The target was a lipopolysaccharide core biosynthesis domain-containing protein from Pseudomonas.

Target sequence: MDASTAQLISDVPFSVSHFDDCRNAGSGSVFVIASGSSAKDFPFQEFSDIPMITMNGAISMFVDTPIKPFFYVCTDKDFSNQQPELFAEAMRRSERVALWEDHYKSAGVAASGELYFLRKARKAKFSDLLRKDPELIRNRPFPGSRRKPLGFSKNLHRGFFDARTVAYVALQIAYHAGFNKVFMVGVDLNQNAGRFYENRHSKLSPCGLDQHFDSRILPSFELLAESVVDKDFAVYNLSPTSRLPRTVIPYKTLDEVQALVRS

Starting nanobody, numbered sequentially along the chain: DVQLVESGGGLVQAGGSLRLSCAASGFTLSDYSMYWGRQAPGKGREWVSGIFPHPDDTAYASSVKGRFTISRDNAKNTLYLQMNNLKPEDTALYYCARLSFDGFIAEYYWGQGTQVTVSS

Modelled complex:
């Protein structure tokens, strides 16, 4: 048991890990598994020896496998009410789970693995324009600018930047945990694809993702590519239909991934 | 044909016990993750317990842990929920479920449910 203090969920005590406890808990390659339709045919069994980080409803792809996610991230506070069995599966199966503290306390489902509480990184201060933070990588909008403050956290003990997509949170987890190569599966980021666990009766929002893509999502991945990717941290995209430009995040086929993932 | 049929519900006084059964047909129960859920009037679906095949393992919602026990009899292809120390808030329609992934979405197979009513 780590140094976390036992806490209550309903009437049952639980312990919370600090993100320092999973610093360098991984190495080498990791898959980030999202719920975009391009993940539909991902060959889980071929890569069962490689750690996987997954999120929200993408856990559904694991239910018929023996695979335990290295990390599960749930930012959708409604997920446990909408899909309680899938949420319970994620909480039971995963070696590490991260979700909001108030969500965990209300859901009534204990984590069987290590429990981490999500926290956003502090808002930018004027002093951030004068001194670069080596762990909270930020774009630097001019004071008074309408450009949104974006970032990437190299240290999740200090919080994360959400970028309006959970895949970006998973990339920060991958960095924090010590992985060197990240392979994104199912990160399509387009409205036409839908999501695995969505109600078939739901109508797709025609413009919701487009509003966040140009203002938050794409610039955040550009910041990642420009300021975080280096010789020790590479990110690849397996979605051929992804809205992310291949010049920002390189595309790789499954054959190319098989050559890279164990190198 | 996948079918799940629940039985064993009824009226019981607080502090009492019941055992629910879920007879499965059309598949081998021990190959799949199986669940008990419940739904009280006017409320959403609540997960109660699960039993899993790889490795054989069980899990419980915090509200029932220590009071309820999930189990299965592979020879009878039947899932069970032993409910002890029942409380009025346990009153609900109880159902068993099989969850699997069809390559596109989570696929749920449900039973019709069996009513449990706990009087004070």
């Amino acid at each position: 048991m780590d140094a976390s203090t036992a806490q209550l969920i309903s009437d049952v005590p639980f312990s919370v890990s600090h993100f320092d406890d999973c610093r360098n808990a991984g190495s080498g390659s990791v898959f980030v598994i999202a719920s975009g339709s391009s993940a539909k045919d991902f060959p889980f069994q071929e890569f069962s020896d490689i750690p996987m980080i997954t999120m929200n409803g993408a856990i559904s792809m694991f239910v018929d496998t023996p695979i335990k996610p290295f990390f599960y991230v749930c930012t959708d506070k409604d997920f446990s009410n909408q899909q309680p069995e899938l949420f319970a599966e994620a909480m039971r199966r995963s070696e590490r789970v991260a979700l909001w503290e108030d969500h965990y306390k209300s859901a009534g489902v204990a984590a069987s693995g290590e429990l981490y509480f999500l926290r956003k990184a502090r808002k930018a201060k004027f002093s951030d324009l004068l001194r670069k933070d080596p762990e909270l990588i930020r774009n630097r909008p001019f004071p008074g600018s309408r450009r949104k403050p974006l970032g990437f956290s190299k240290n999740l003990h200090r919080g994360f930047f959400d970028a309006r997509t959970v895949a970006y949170v998973a990339l920060q987890i991958a960095y924090h945990a010590g992985f060197n190569k990240v392979f994104m599966v199912g990160v399509d980021l387009n409205q036409n694809a839908g999501r695995f666990y969505e109600n078939r009766h739901s109508k797709l929002s025609p413009c919701g993702l487009d509003q966040h893509f140009d203002s938050r999502i794409l610039p955040s991945f550009e910041l990642l590519a420009e300021s975080v990717v280096d010789k020790d941290f590479a990110v690849y995209n397996l979605s051929p239909t992804s809205r992310l430009p291949r010049t920002v995040i390189p595309y790789k086929t499954l054959d190319e991934v098989q050559a890279l993932v164990r190198s | 044909d996948v079918q799940l049929v629940e039985s064993g519900g009824g009226l019981v006084q607080a502090g009492g016990s019941l055992r629910l059964s879920c007879a499965a047909s059309g598949f081998t129960l021990s190959d799949y993750s199986m669940y008990w859920g419940r739904q009280a009037p006017g409320k959403g679906r609540e997960w109660v317990s699960g039993i899993f095949p790889h490795p054989d393992d069980t899990a419980y919602a915090s509200s029932v842990k220590g009071r309820f026990t999930i189990s299965r009899d592979n020879a009878k292809n039947t899932l069970y929920l032993q409910m002890n120390n029942l409380k009025p808030e346990d009153t609900a329609l109880y159902y068993c479920a099989r969850l699997s992934f069809d390559g596109f979405i989570a696929e749920y197979y449900w039973g019709q449910g069996t009513q449990v009513t706990v009087s004070s």

All structures and binding effects described here were computed, and none was measured in a laboratory.

The first step put tyrosine in place of Leu99 and histidine in place of Phe101 in the binder's CDR3 loop, and was predicted to destabilize the complex greatly. Leu99 had rested against target Val63 and Leu86, and Phe101 against target Ser60, Met61 and Phe196. The variant could not be placed reliably, perhaps because more polar rings suited this largely nonpolar patch poorly.

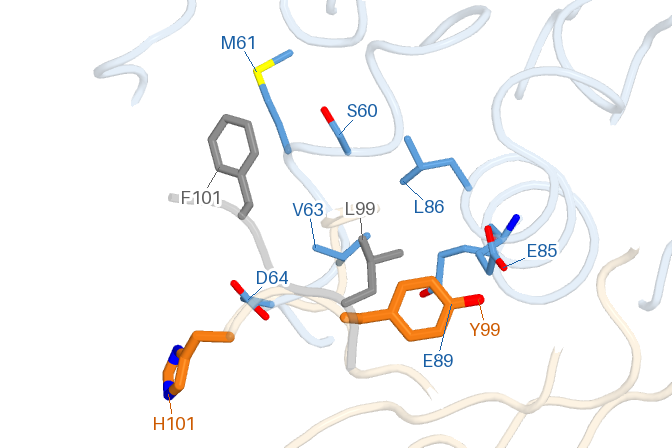
Binder Tyr99 and His101 overlaid near target Met61, Val63 and Leu86, with old side chains gray, new ones orange and target residues blue. Each close-up shows one of several predicted models, with close polar atoms joined by dashes; the description keeps to bonds found in a majority of the models.

Glycine in place of Phe104 and valine in place of Ala106, both in CDR3, were predicted to stabilize the complex. Phe104 had only grazed target Phe196, and glycine stayed similarly peripheral. Ala106 had met target Leu86, whereas the larger valine reached Ser60 and Tyr197. That packing may have outweighed contacts lost between binder Ala59 and target Arg92 and between binder Leu99 and target Val63, although neither swap was tested alone. This variant became the template for further swaps.

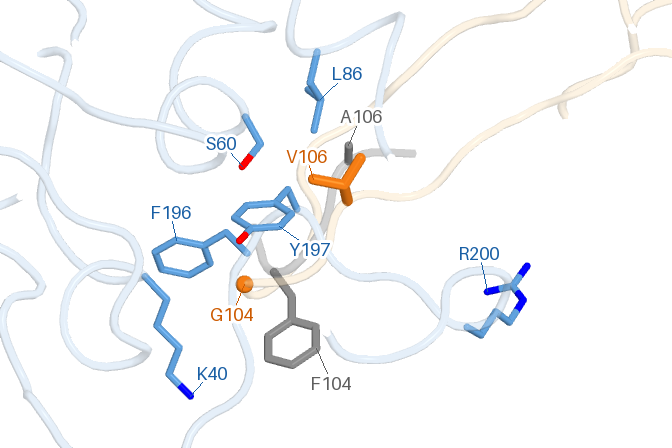
Binder Gly104 and Val106 near target Ser60, Phe196 and Tyr197.

A large predicted destabilization followed from tyrosine in place of Phe101 and lysine in place of Tyr108. These CDR3 swaps added a hydroxyl to the ring beside target Met61 and removed the tyrosine that hydrogen-bonded to target Gln83. Either could have been costly, but no dependable binding arrangement emerged.

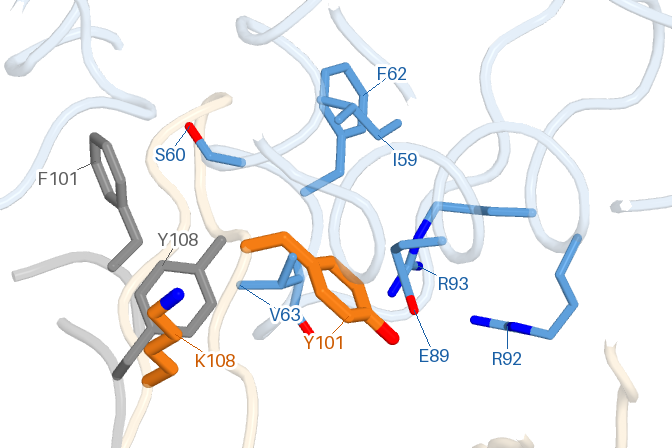
Binder Tyr101 and Lys108 overlaid near target Ser60, Phe62 and Val63.

Arginine in place of Ser33 in CDR1, with glutamate in place of Val106, was predicted to destabilize the complex severely. Ser33 had lightly touched target Val63 and Glu89. The variant's position was uncertain, but arginine may have crowded that site, or glutamate may have buried a charge where valine had met target Ser60 and Tyr197.

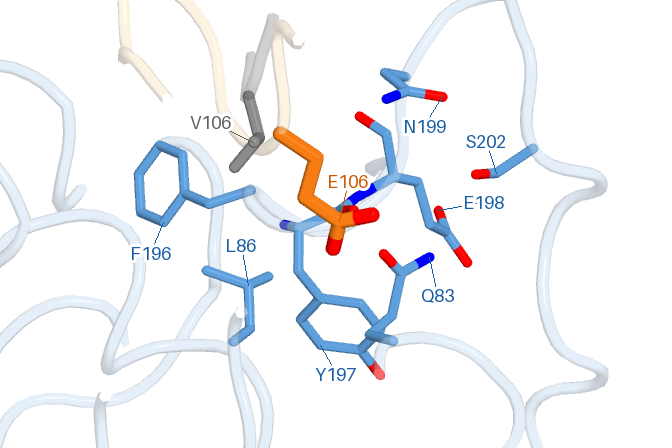
Binder Glu106 overlaid near target Leu86, Phe196 and Tyr197.

With leucine in place of Phe101 and phenylalanine in place of Gly104, the complex was predicted to be far less stable than with the template. No clear binding mode remained. Leucine kept the hydrophobic character beside target Met61 and Phe196 but lacked the flat ring, which may have mattered. Restoring bulk at binder position 104 could also have contributed.

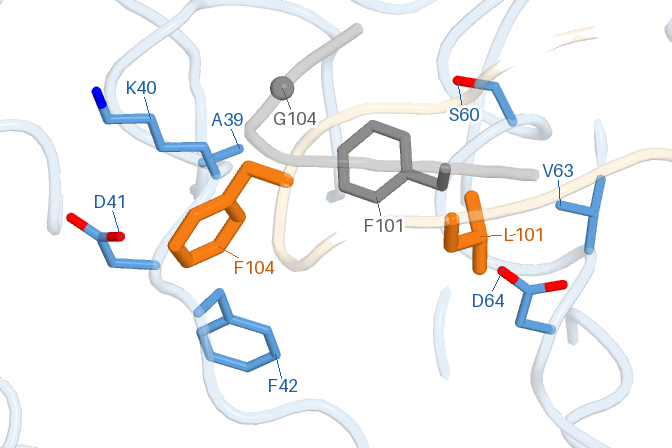
Binder Leu101 and Phe104 overlaid near target Lys40, Ser60 and Val63.

The next step, asparagine in place of Tyr32 in CDR1 and methionine in place of Tyr108, was predicted to destabilize the complex markedly. Binder position 32 lost its faint contact with target Asp64. Met108 still lay against target Glu85 but lacked the hydrogen bond to Gln83, and binder His54 no longer packed against target Pro66. The missing bond was one plausible cause.

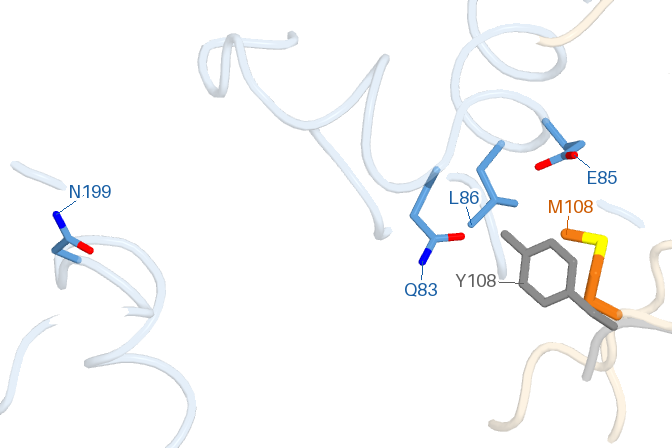
Binder Met108 near target Gln83, Glu85 and Leu86.

In CDR2, valine in place of Phe52 and alanine in place of His54 were predicted to be strongly destabilizing. In the template, Phe52 leaned on target Arg92, while His54 met target Pro66 and made a backbone hydrogen bond to Arg92. The variant had no well-defined fit, possibly because the shorter side chains could not reach these partners.

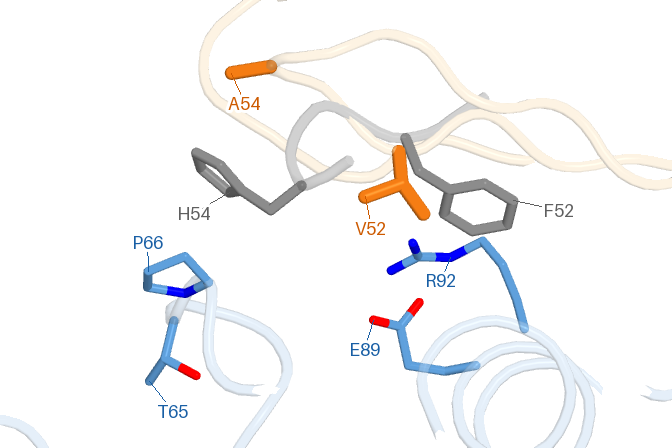
Binder Val52 and Ala54 overlaid near target Pro66 and Arg92.

Aspartate in place of Ser100 and phenylalanine in place of Gly104 were predicted to destabilize the complex greatly, leaving its geometry unresolved. Ser100 had brushed target Val63 and Asp64, so the new carboxylate may have been repelled by Asp64. Its effect could not be separated from that of the added ring.

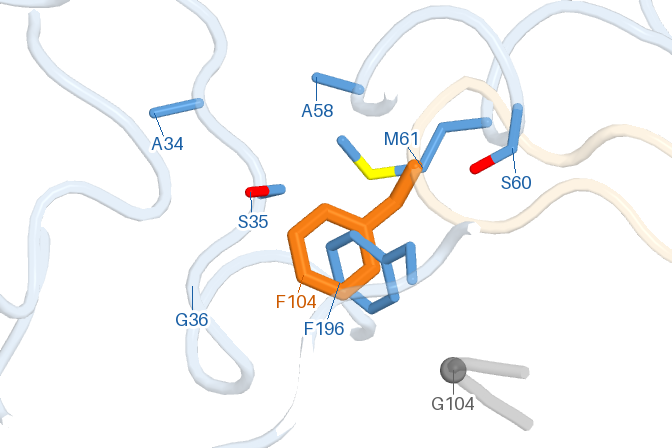
Binder Phe104 overlaid near target Ser60, Met61 and Phe196.

Putting histidine in place of Ser33 and tryptophan in place of Phe101 sharply lowered the predicted stability of the complex. Both swaps added bulk, the first near target Val63 and Glu89 and the second against Ser60, Met61 and Phe196. Crowding was a reasonable inference, though there was no trustworthy structure to confirm it.

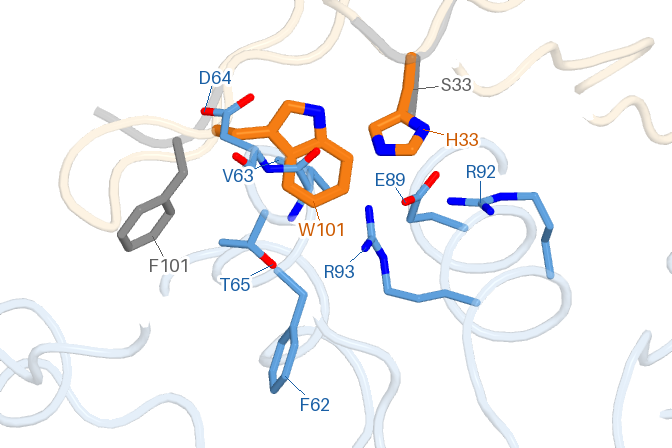
Binder His33 and Trp101 overlaid near target Val63, Asp64 and Glu89.

Lysine in place of Tyr35 in CDR1 and tryptophan in place of Gly103 in CDR3 were predicted to destabilize the complex severely. Tyr35 had lain against target Glu85 and hydrogen-bonded to Glu89, while Gly103 skimmed target Lys40. Although lysine complemented the glutamates in charge, the variant found no definite orientation. Loss of the ring or of glycine's flexibility may have been responsible.

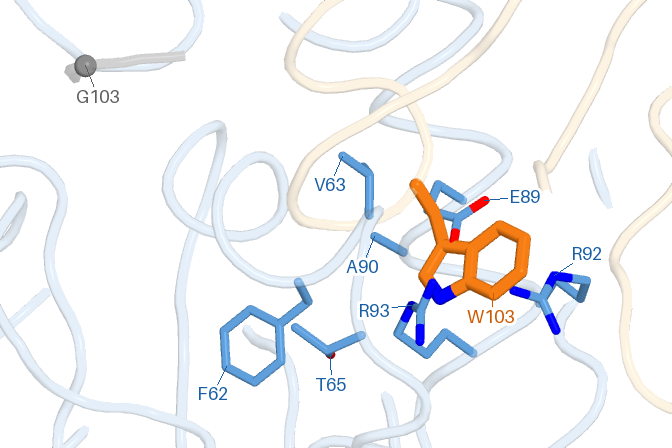
Binder Trp103 overlaid near target Val63, Glu89 and Arg92.

Threonine in place of Tyr35, paired with histidine in place of Leu99, brought a large predicted destabilization. The new contacts could not be established. Threonine was probably too short to reach target Glu89, and histidine brought polarity where leucine had nestled against target Glu85 and Leu86.

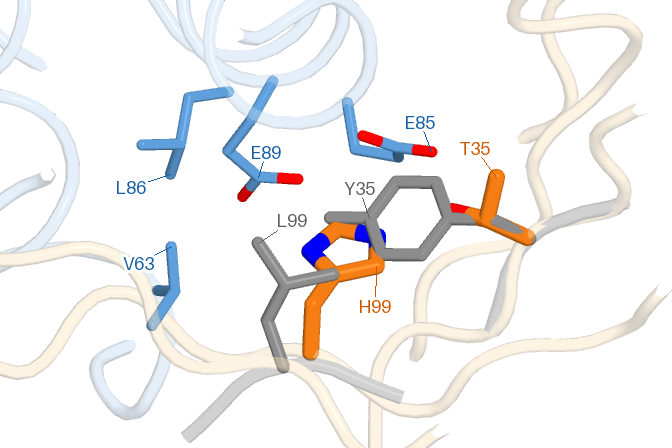
Binder Thr35 and His99 overlaid near target Glu85, Leu86 and Glu89.

A step with lysine in place of Ser33 and valine in place of Gly104 was predicted to destabilize the complex strongly. Both original residues had made only marginal contacts and the variant's placement was doubtful, so contacts explained little. Nearby target Glu89 was apparently not enough to make this lysine-bearing pair favorable.

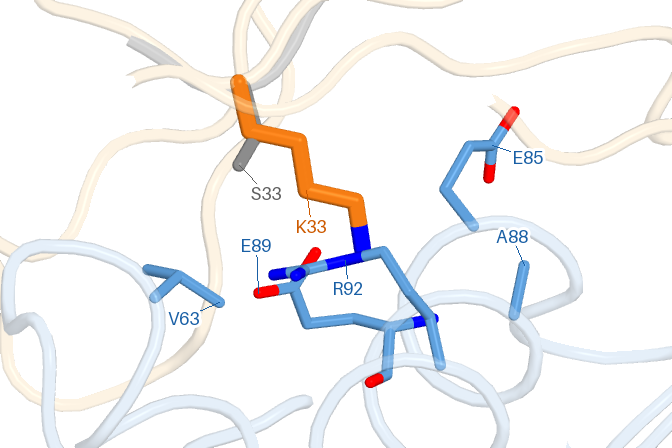
Binder Lys33 overlaid near target Val63, Glu85 and Glu89.

Phenylalanine in place of Tyr35 and lysine in place of Leu99 left the modelled complex far less stable, with no settled arrangement. The first swap removed the hydroxyl suited to bonding with target Glu89, and the second put a charge beside target Leu86. Either might have accounted for the loss.

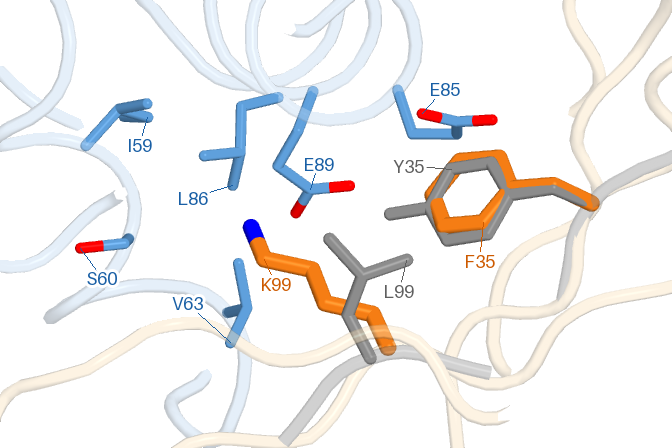
Binder Phe35 and Lys99 overlaid near target Glu85, Leu86 and Glu89.

Glutamate in place of Ser33 and methionine in place of Gly104 were predicted to destabilize the complex greatly. The binding geometry was unclear, but glutamate may have been repelled by target Glu89, and methionine may have restricted CDR3 near target Lys40 and Phe196. The template still carried only the Gly104 and Val106 swaps.

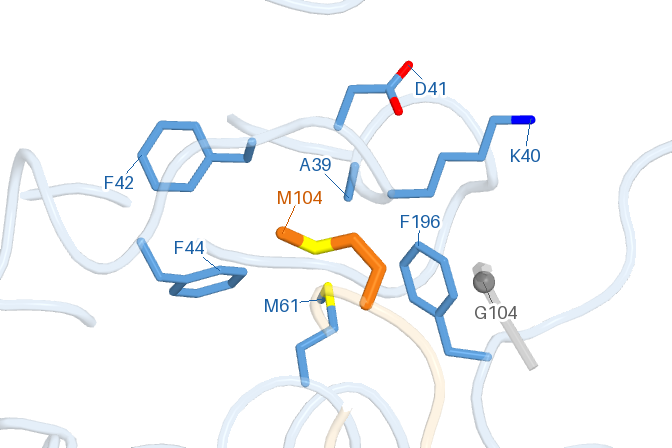
Binder Met104 overlaid near target Lys40, Met61 and Phe196.

Tyrosine in place of Phe52 in CDR2 and valine in place of Ile105 in CDR3 were predicted to stabilize the complex, and both entered the template. Tyr52 kept the ring contact with target Arg92, Val105 grazed target Phe196 as isoleucine had, and binder Ala59 regained its contact with Arg92. CDR2 may have seated better, but the swapped residues' unchanged contacts did not explain the gain.

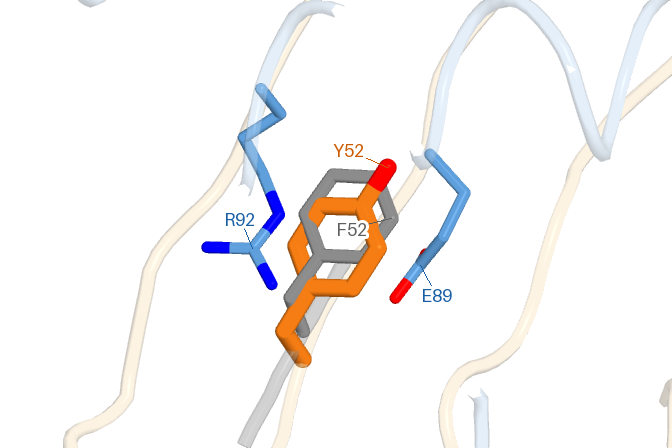
Binder Tyr52 near target Glu89 and Arg92.

Glutamine in place of Ala59 in CDR2 and asparagine in place of Phe101 were predicted to destabilize the complex severely. Ala59 had sat against target Arg92, and Phe101 against target Ser60 and Met61. The variant could not be positioned with confidence, perhaps because glutamine needed more room or asparagine offered too little nonpolar surface.

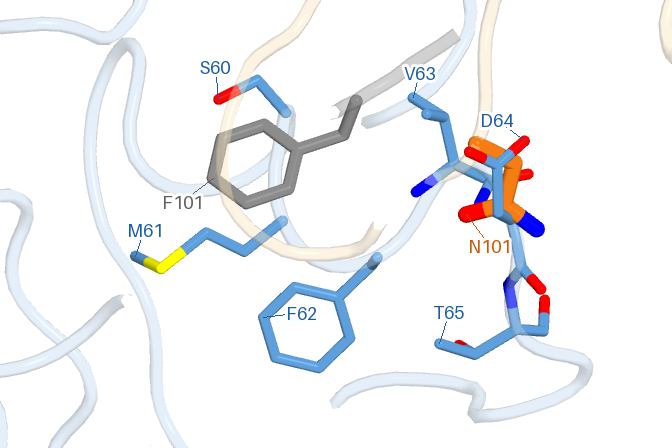
Binder Asn101 overlaid near target Ser60, Met61 and Asp64.

The best design carried Tyr52, Gly104, Val105 and Val106, and was predicted to form a far more stable complex than the starting nanobody, with a confidently modelled interface.

Final sequence: DVQLVESGGGLVQAGGSLRLSCAASGFTLSDYSMYWGRQAPGKGREWVSGIYPHPDDTAYASSVKGRFTISRDNAKNTLYLQMNNLKPEDTALYYCARLSFDGGVVEYYWGQGTQVTVSS

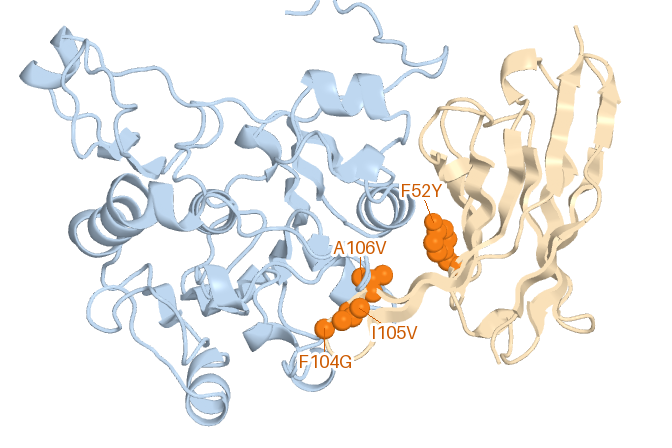
The whole final complex, with the target pale blue, the binder pale orange and side chains that differ from the start as orange spheres.

Overall, the predictions favored nonpolar CDR3 side chains: Leu99 against target Glu85 and Leu86, Phe101 against Ser60 and Met61 with its backbone bonded to Asp64, and Val106 against Ser60, Leu86 and Tyr197. They favored binder tyrosines at 35 and 108 for hydrogen bonds to target Glu89 and Gln83. Around target Arg92, the binder offered aromatic Tyr52, small Ala59 and a salt bridge from Asp57. In the framework, which was never varied, Arg45, Trp47 and Trp110 gathered around target Glu85, Arg45 forming a salt bridge, while Ser62 hydrogen-bonded to target Gly108. Because every swap came in a pair, the cautions remained tentative: the predictions disfavored replacing binder Tyr35, Phe101 or Tyr108, adding polarity or charge at 99 or 106, shrinking 52 and 54 together, and enlarging Ser33 or Gly104.